# Redesigning a minibinder against a bacterial CENP-V/GFA domain-containing protein

The target is a CENP-V/GFA domain-containing protein from bacteria.

Target sequence: MTKNTGGCFCGAVRYEVSAPLTAVTYCHCSKCRKWHGHVGAYAAVDRDGFRLTAEHGLKWHTVSPTVRRGFCVECGSSVLFDEAPSAKMSICAGTLESPTGIREKAHIYLGSKGDYYDITPGLVEYDTFPGK

Starting minibinder sequence: GEAKKMADQVEFGLEWYMDEGMYKEEYVEYMLEMLEELARLIAEERSSDVEEYKRRYRELLEMYKELVRKYEEANS

All structures and binding outcomes described here come from computation, and none is an experimental measurement.

## Variant 1: Glu15→Phe and Asp19→Asn

With Glu15→Phe and Asp19→Asn, both in the binder's first helix, the variant ranks lower than the starting design. Binder Glu15 only grazes target Lys105, but Asp19 lies against target Lys88, forms a salt bridge with it and shares a backbone hydrogen bond with target Ala87. The variant has no reliable pose. Neutral asparagine cannot form the salt bridge, which may contribute, although the phenylalanine could also be responsible. The starting sequence remains the working design.

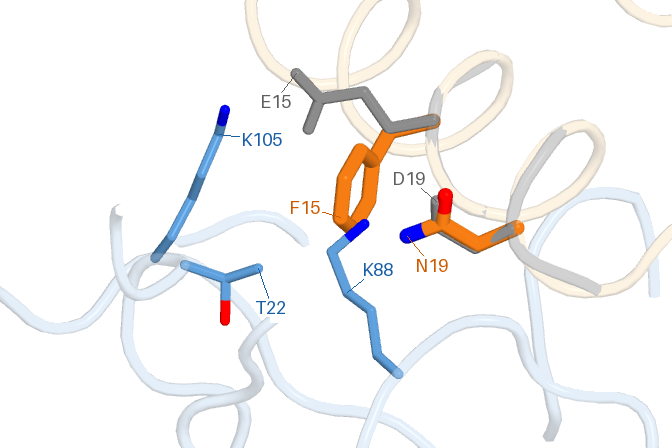
Asp19→Asn and Glu15→Phe laid onto the earlier pose, with old side chains in gray, new ones in orange, and target Thr22, Lys88 and Lys105 in blue. Here and below, any dashes link polar atoms that lie close in one sampled model; the text counts only contacts that most of the models share.

## Variant 2: Tyr17→Ser, Met31→Ala and Glu45→Asp

Combining Tyr17→Ser, Met31→Ala and Glu45→Asp is predicted to weaken binding. Binder Tyr17, in helix 1, rests on target Pro130 and hydrogen-bonds to its backbone. Met31 in helix 2 and Glu45 in a binder loop have no lasting contact with the target. The variant cannot be placed with confidence, so the contacts do not reveal which replacement is costly.

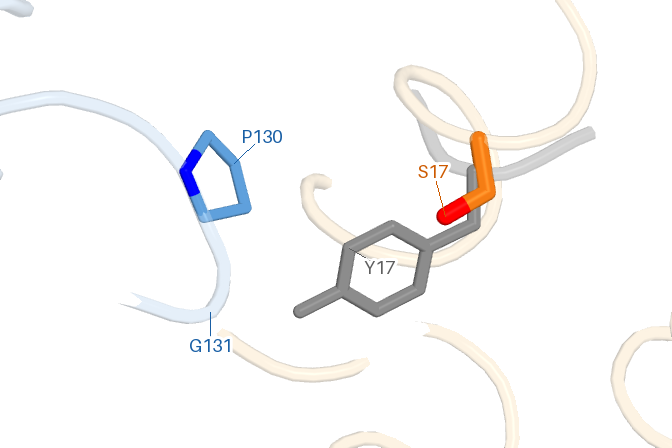
Tyr17→Ser beside target Pro130 and Gly131.

## Variant 3: Tyr17→Ile and Tyr30→Gly

The pair Tyr17→Ile and Tyr30→Gly ranks far higher. Binder Ile17 keeps the nonpolar contact with target Pro130 without the hydrogen bond. In helix 2, Gly30 only brushes target Gly131, where the tyrosine was packed.

The whole binder also shifts. Its Gln9 gains a hydrogen bond to the backbone of target Glu125, its Phe12 trades target Ile108 and Pro130 for Val124 and Phe129, and its Glu11 loses a salt bridge to target Lys105. Removing two bulky rings may let the helices settle into a better position, though neither replacement can be credited alone. Both enter the working design.

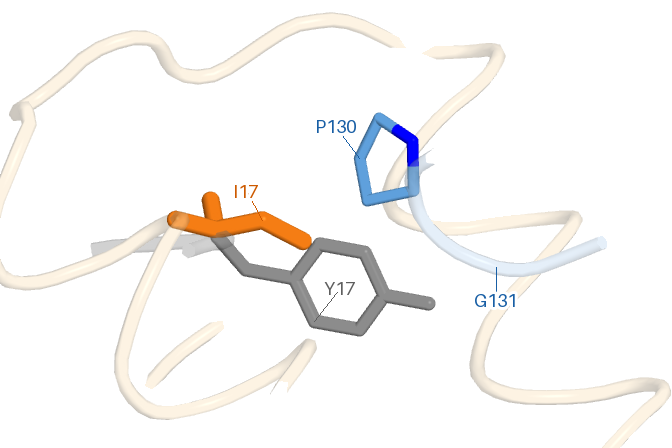
Tyr17→Ile with target Pro130 and Gly131.

## Variant 4: Gly13→Ala

On its own, Gly13→Ala is far inferior by the score. Binder Gly13, in helix 1, makes a hydrogen bond from its backbone to target Tyr126, and with alanine no dependable pose emerges. Alanine adds only a methyl group and normally favors a helix, so a plausible inference is that this particular working design fits the target in a way that accommodates the methyl poorly.

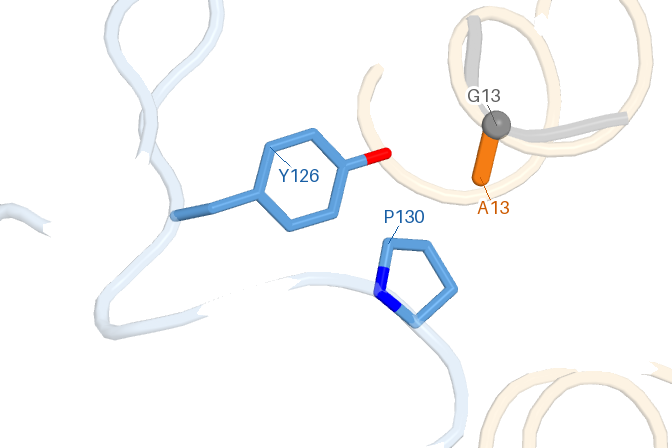
Gly13→Ala near target Tyr126 and Pro130.

## Variant 5: Met22→Val

Met22→Val is predicted to weaken binding greatly. From the loop after helix 1, binder Met22 reaches across target Glu83, Pro85 and Ser86. Valine retains only Pro85, and binder Ile17 also loses its contact with target Pro130. The long, flexible methionine seems able to follow this stretch of the target in a way that a short, branched side chain cannot.

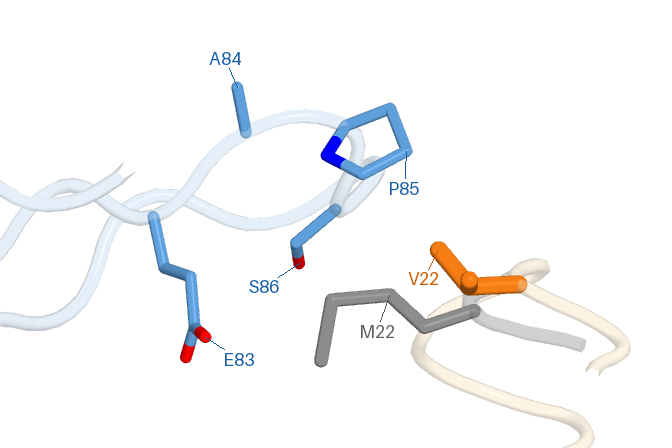
Met22→Val against target Glu83, Ala84, Pro85 and Ser86.

## Variant 6: Ile17→Leu, Met34→Thr and Glu59→Lys

A variant carrying Ile17→Leu, Met34→Thr and Glu59→Lys ranks far lower. Binder Leu17 merely skims target Phe129 and Pro130. In helix 2, Thr34 gives up the packing that methionine had against target Tyr126 and Gly131, while position 59 in helix 3 makes no steady contact in either form. Nearby contacts rearrange, with binder Tyr27 moving from target Pro130 to Phe129 and Lys132. Looser packing at positions 17 and 34 is a likely cause, but their shares are unknown.

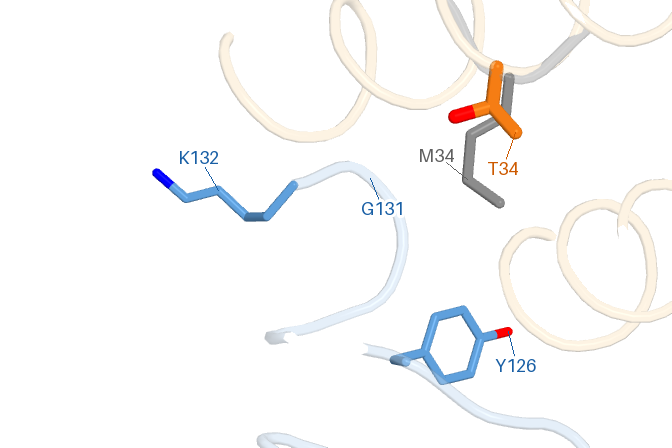
Met34→Thr with target Tyr126, Gly131 and Lys132.

## Variant 7: Gln9→Ile, Trp16→Tyr and Met31→Arg

Together, Gln9→Ile, Trp16→Tyr and Met31→Arg give a design that is much inferior by the score. In the working design, Gln9 in helix 1 hydrogen-bonds to target Glu125 and Tyr126, Trp16 covers target Phe129 and Pro130, and Met31 just reaches target Gly131. The variant's position on the target is uncertain. Isoleucine lacks glutamine's hydrogen-bonding amide, tyrosine offers a smaller ring and arginine adds a charge, and any of these could matter.

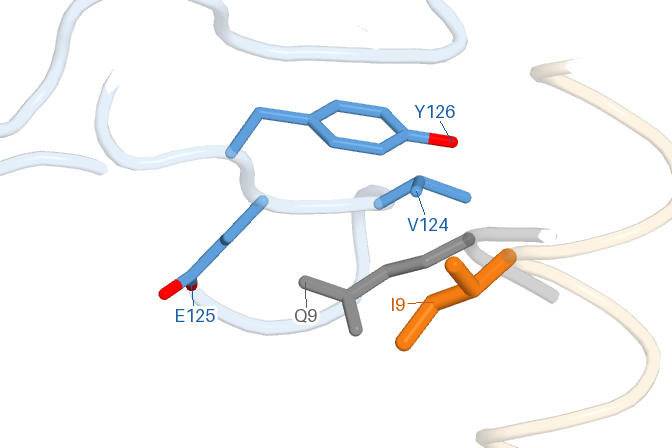
Gln9→Ile alongside target Val124, Glu125 and Tyr126.

## Variant 8: Asp19→Glu, Glu20→Gln and Met22→Asn

Predicted binding weakens sharply with Asp19→Glu, Glu20→Gln and Met22→Asn. These positions span the end of helix 1 and the following loop. Binder Asp19 and Glu20 both lean on target Lys88, Glu20 hydrogen-bonds to target Ser86 and Ala87, and Met22 lies over target Glu83, Pro85 and Ser86. No trustworthy pose results. Shortening Met22 may hurt as it does in variant 5, although its effect is not isolated here.

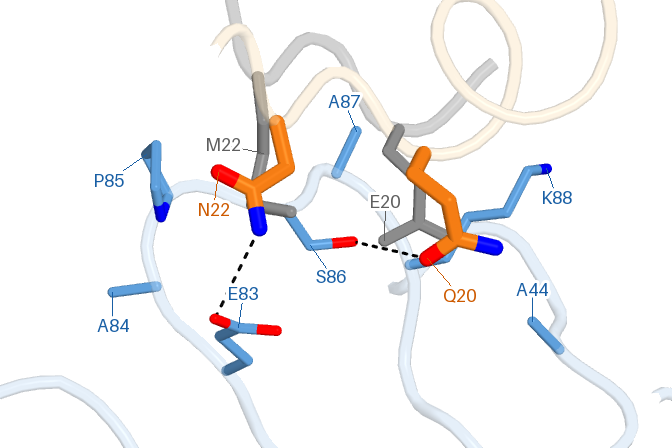
Glu20→Gln and Met22→Asn with target Ala44 and the stretch from Glu83 to Lys88.

## Variant 9: Phe12→Val, Glu20→Asp and Gly30→Ser

The set Phe12→Val, Glu20→Asp and Gly30→Ser ranks much lower. Binder Phe12, in helix 1, nestles among target Lys105, Ala106, Val124, Tyr126 and Phe129, whereas valine reaches only Val124. Binder Asp20 loses the contacts with target Ala87 and Lys88 and puts its negative charge near that of target Glu83.

New hydrogen bonds do form, from binder Ser30 to the backbone of target Pro130 and from binder Trp16 to target Thr25. They apparently cannot make up for lost aromatic packing and charge repulsion.

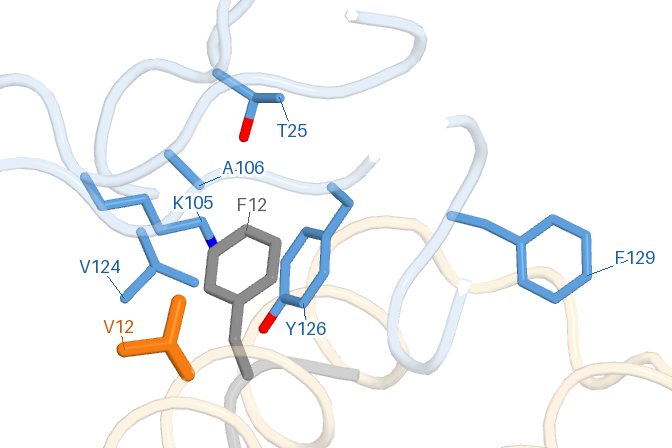
Phe12→Val among target Thr25, Lys105, Ala106, Val124, Tyr126 and Phe129.

## Variant 10: Ile17→Thr, Glu20→Arg and Met31→Ala

Combining Ile17→Thr, Glu20→Arg and Met31→Ala is predicted to strengthen binding. Binder Arg20 keeps the backbone hydrogen bond with target Ala87 and the contact with Lys88, and now lies against Ser86 instead of hydrogen-bonding to it. Binder Thr17 and Ala31 have no persistent target contact, and Trp16 comes off target Pro130.

These contacts do not readily explain the gain. A positive charge in place of a negative one may suit the neighborhood of target Glu83, but no salt bridge appears and the arginine is not tested alone. All three replacements are carried forward.

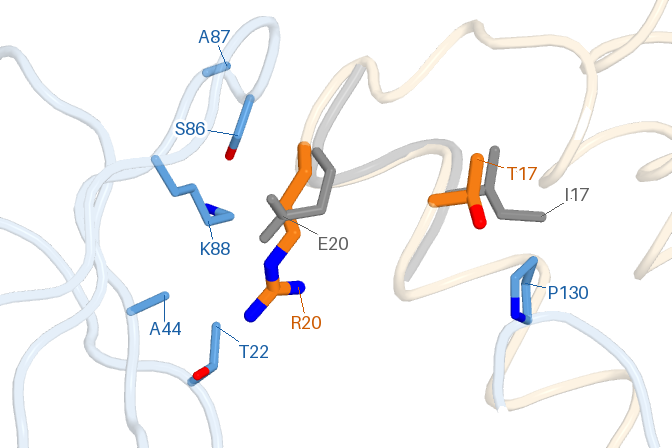
Glu20→Arg and Ile17→Thr with target residues including Ser86, Ala87, Lys88 and Pro130.

## Variant 11: Trp16→Tyr and Leu32→Lys

With Trp16→Tyr and Leu32→Lys, the variant is far inferior to the new working design by the score. Binder Tyr16 contacts target Phe129 just as tryptophan does, and position 32 in helix 2 has no steady target contact before or after. The contacts therefore leave the drop unexplained. The smaller ring may cover less surface, or lysine may disturb packing among the binder's own helices.

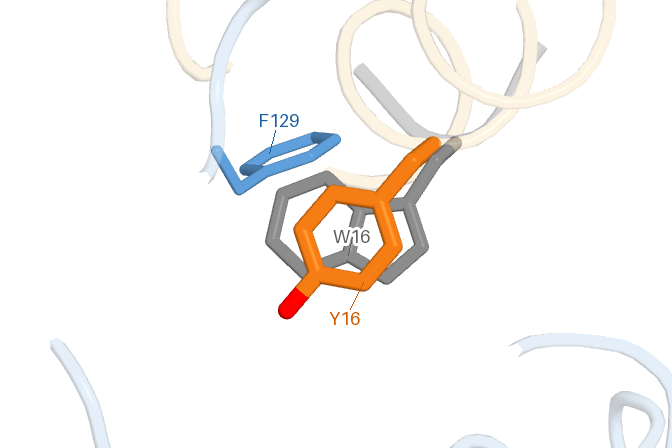
Trp16→Tyr next to target Phe129.

## Variant 12: Gly13→Ala

Made on the current working design, Gly13→Ala ranks higher. Binder Ala13 preserves the backbone hydrogen bond to target Tyr126 and adds a contact with Pro130. Binder Phe12 and Trp16 both move from target Phe129 onto Pro130, while binder Glu26 picks up Phe129 and Arg20 leaves target Ser86. The methyl group appears to complete a nonpolar cluster around the proline, and Ala13 joins the working design.

The same replacement ranks far lower in variant 4. The two backgrounds differ only at binder positions 17, 20 and 31, which shows that a rejected replacement can be worth revisiting once its surroundings change.

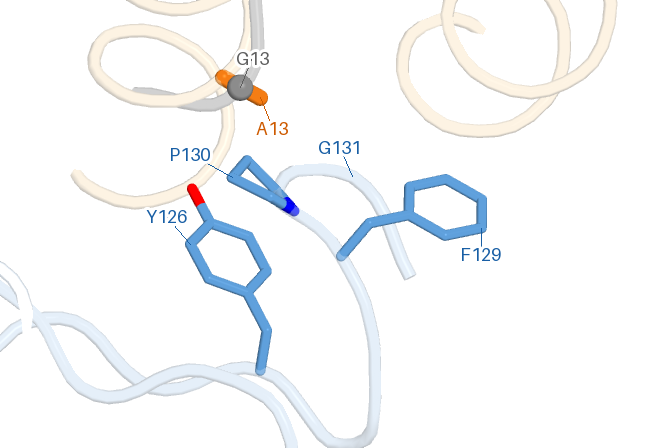
Gly13→Ala with target Tyr126, Phe129, Pro130 and Gly131.

## Variant 13: Phe12→Leu and Ala13→Tyr

Phe12→Leu with Ala13→Tyr is predicted to weaken binding substantially. In the working design, Phe12 touches target Lys105, Ala106, Val124, Tyr126 and Pro130, and Ala13 sits close against the last two. The variant finds no convincing pose. Tyrosine is probably too large for the alanine's space, and leucine may not cover what the phenyl ring does.

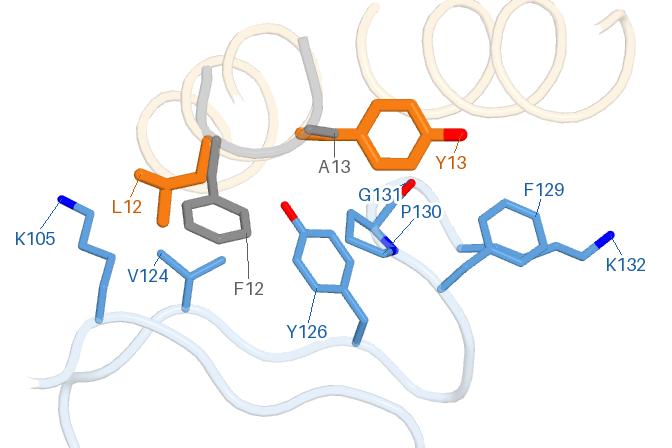
Phe12→Leu and Ala13→Tyr laid onto the earlier pose, with target residues including Lys105, Val124, Tyr126 and Pro130.

## Variant 14: Trp16→Ser

The single replacement Trp16→Ser ranks far lower. Binder Trp16 packs against target Pro130, which serine scarcely reaches, and binder Gln9 also stops packing against target Tyr126. Aromatic rings often pair well with proline, so the result suggests that position 16 needs a broad nonpolar face. The outcomes with tyrosine, though mixed with other replacements, are consistent with a preference for tryptophan.

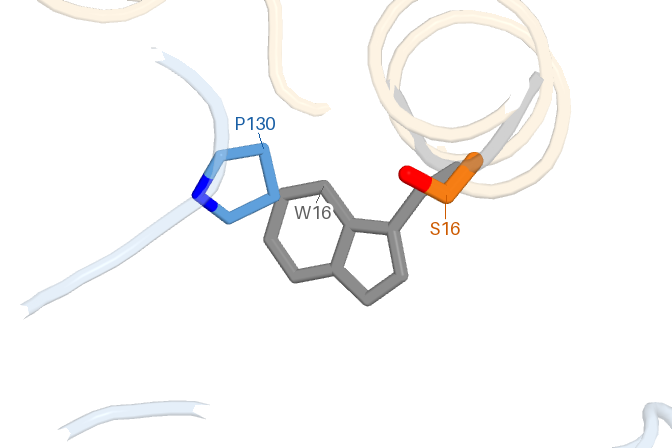
Trp16→Ser beside target Pro130.

## Variant 15: Ala13→Thr

Ala13→Thr is much inferior by the score. Binder Thr13 keeps alanine's contacts, adds hydrogen bonds to target Tyr126 and the backbone of Gly131, and presses against Gly131. Meanwhile, binder Phe12 loses target Val124. The added contacts alone would suggest a gain. Possibly the branched side chain crowds its neighbors or strains the helix, or its new hydrogen bonds fail to repay the cost of taking a hydroxyl out of water.

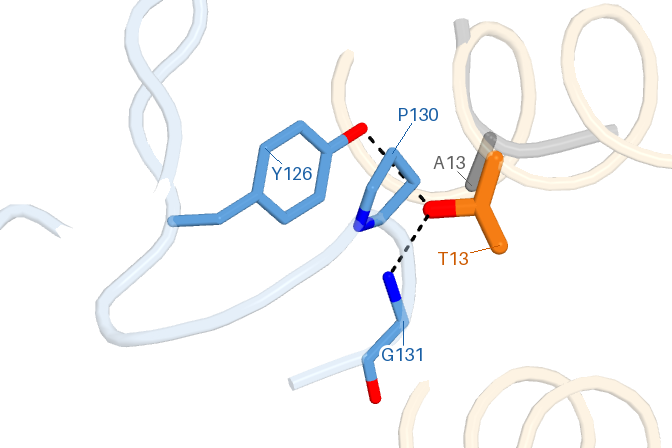
Ala13→Thr among target Tyr126, Pro130 and Gly131.

## Variant 16: Ala13→Ile, Arg20→Lys and Met22→Phe

A design with Ala13→Ile, Arg20→Lys and Met22→Phe ranks much lower. Beforehand, binder Ala13 meets target Tyr126 and Pro130, Arg20 meets target Ala87 and Lys88, and Met22 meets target Glu83, Pro85 and Ser86. Afterward, the pose is too uncertain to interpret. Isoleucine, like threonine, branches close to the backbone and may fit position 13 poorly, but the lysine or the rigid ring at position 22 could also contribute.

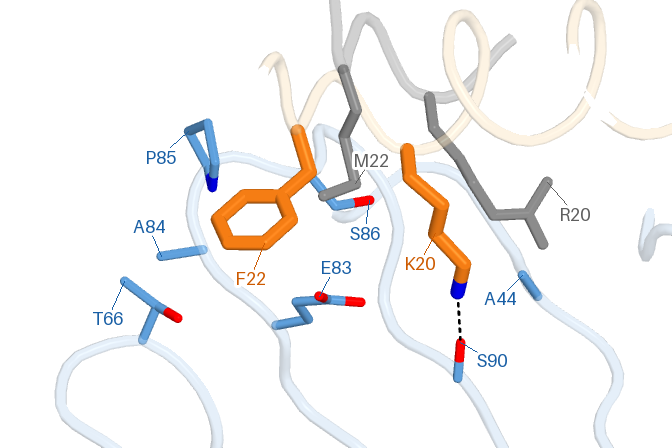
Arg20→Lys and Met22→Phe with target residues including Glu83, Ala84, Pro85 and Ser86.

## Variant 17: Gln9→Thr, Phe12→Lys and Arg20→Trp

Gln9→Thr, Phe12→Lys and Arg20→Trp together are predicted to weaken binding greatly. Binder Gln9 and Phe12 jointly hold the target segment from Val124 to Tyr126, while Arg20 sits by target Ala87 and Lys88. The variant has no well-defined placement. Threonine may be too short to reach the backbone of target Glu125, lysine would bring a like charge toward target Lys105, and tryptophan adds bulk. These possible costs cannot be separated.

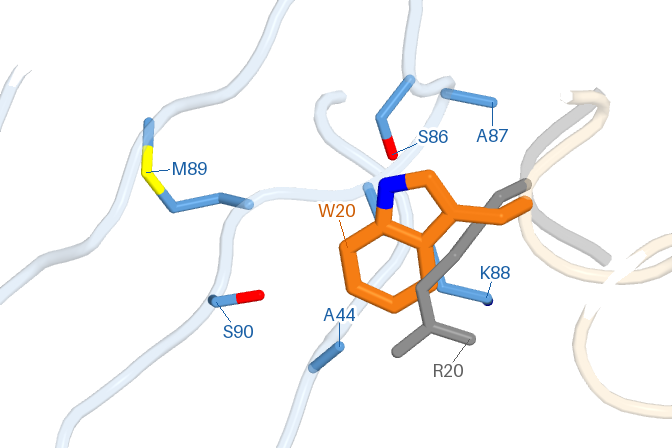
Arg20→Trp laid onto the earlier pose, with target Ala44 and the stretch from Ser86 to Ser90.

## Variant 18: Asp8→Tyr and Arg20→Gln

Pairing Asp8→Tyr with Arg20→Gln gives a variant that is far inferior by the score. Position 8, in binder helix 1, only grazes target Val124 with either side chain. Binder Gln20 keeps the backbone hydrogen bond with target Ala87 and gains a hydrogen bond to Ser86, but no longer lies against Lys88. Binder Gln9 also loses its packing against target Tyr126. The lost packing, and perhaps the loss of arginine's charge, may outweigh the new bond.

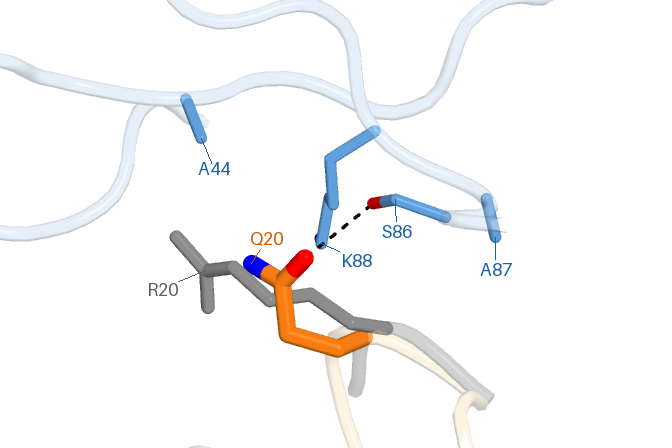
Arg20→Gln near target Ala44, Ser86, Ala87 and Lys88.

## Variant 19: Asp8→Tyr

Asp8→Tyr alone ranks lower. Binder Asp8 brushes target Val124, whereas tyrosine finds no stable partner, and binder Gln9 again loses its packing against target Tyr126. The ring seems to unsettle its neighbor while adding nothing itself. The drop is smaller than in variant 18, which suggests that Arg20→Gln carries its own cost there. The working design is unchanged.

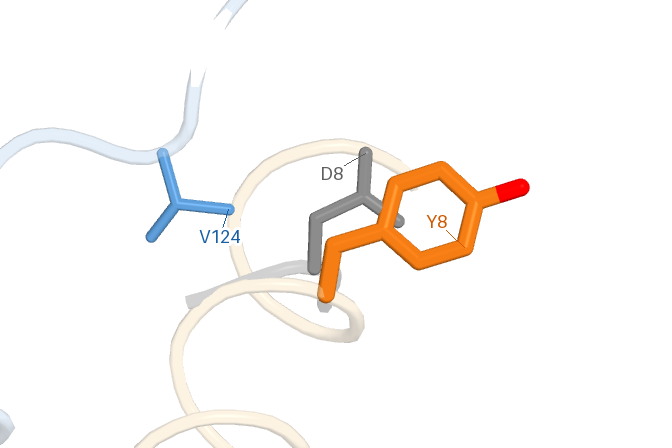
Asp8→Tyr beside target Val124.

## The final design

The best design overall is variant 12, which ranks far higher than the start and has a confidently predicted interface. Its net replacements are Gly13→Ala, Tyr17→Thr, Glu20→Arg, Tyr30→Gly and Met31→Ala.

Final sequence: GEAKKMADQVEFALEWTMDRGMYKEEYVEGALEMLEELARLIAEERSSDVEEYKRRYRELLEMYKELVRKYEEANS

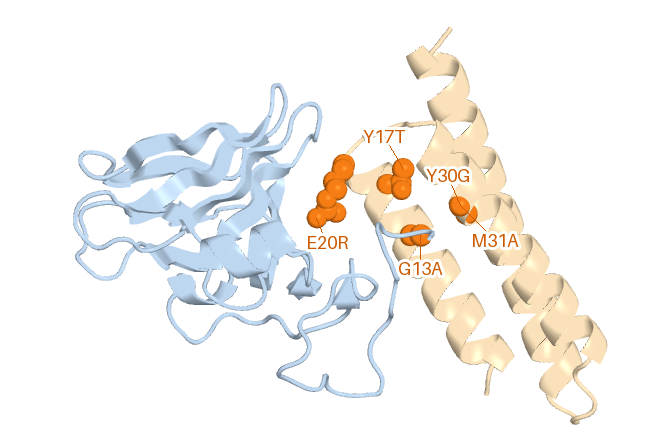
The final complex, with the target in pale blue, the binder in pale orange and the side chains that differ from the start as orange spheres.

## What this target wants from a binder

The predictions favor a binder whose first helix bridges two patches on the target. At the patch running from Val124 to Gly131, they favor glutamine at binder position 9 to hydrogen-bond with the target backbone, and Phe12, Ala13 and Trp16 gathered around target Pro130. Positions 12 and 16 appear to need large aromatic side chains. Position 13 needs a small one, with alanine preferred to glycine only after the changes at 17, 20 and 31. From helix 2, binder Glu26 and Tyr27 cover target Phe129, and Met34 covers target Gly131.

At the second patch, target Glu83 to Lys88, the favored design has binder Asp19 and Arg20 against Lys88, a backbone hydrogen bond from position 20 to target Ala87, and a long, flexible methionine at position 22.

The predictions also favor smaller residues over the original pair of tyrosines at binder positions 17 and 30. They argue against shrinking positions 12, 16 or 22, placing branched or bulky residues at 13, and putting tyrosine at 8. More tentatively, they discourage a negative charge close to target Glu83. Extra hydrogen bonds are not enough to raise a design's rank when they come at the expense of close packing.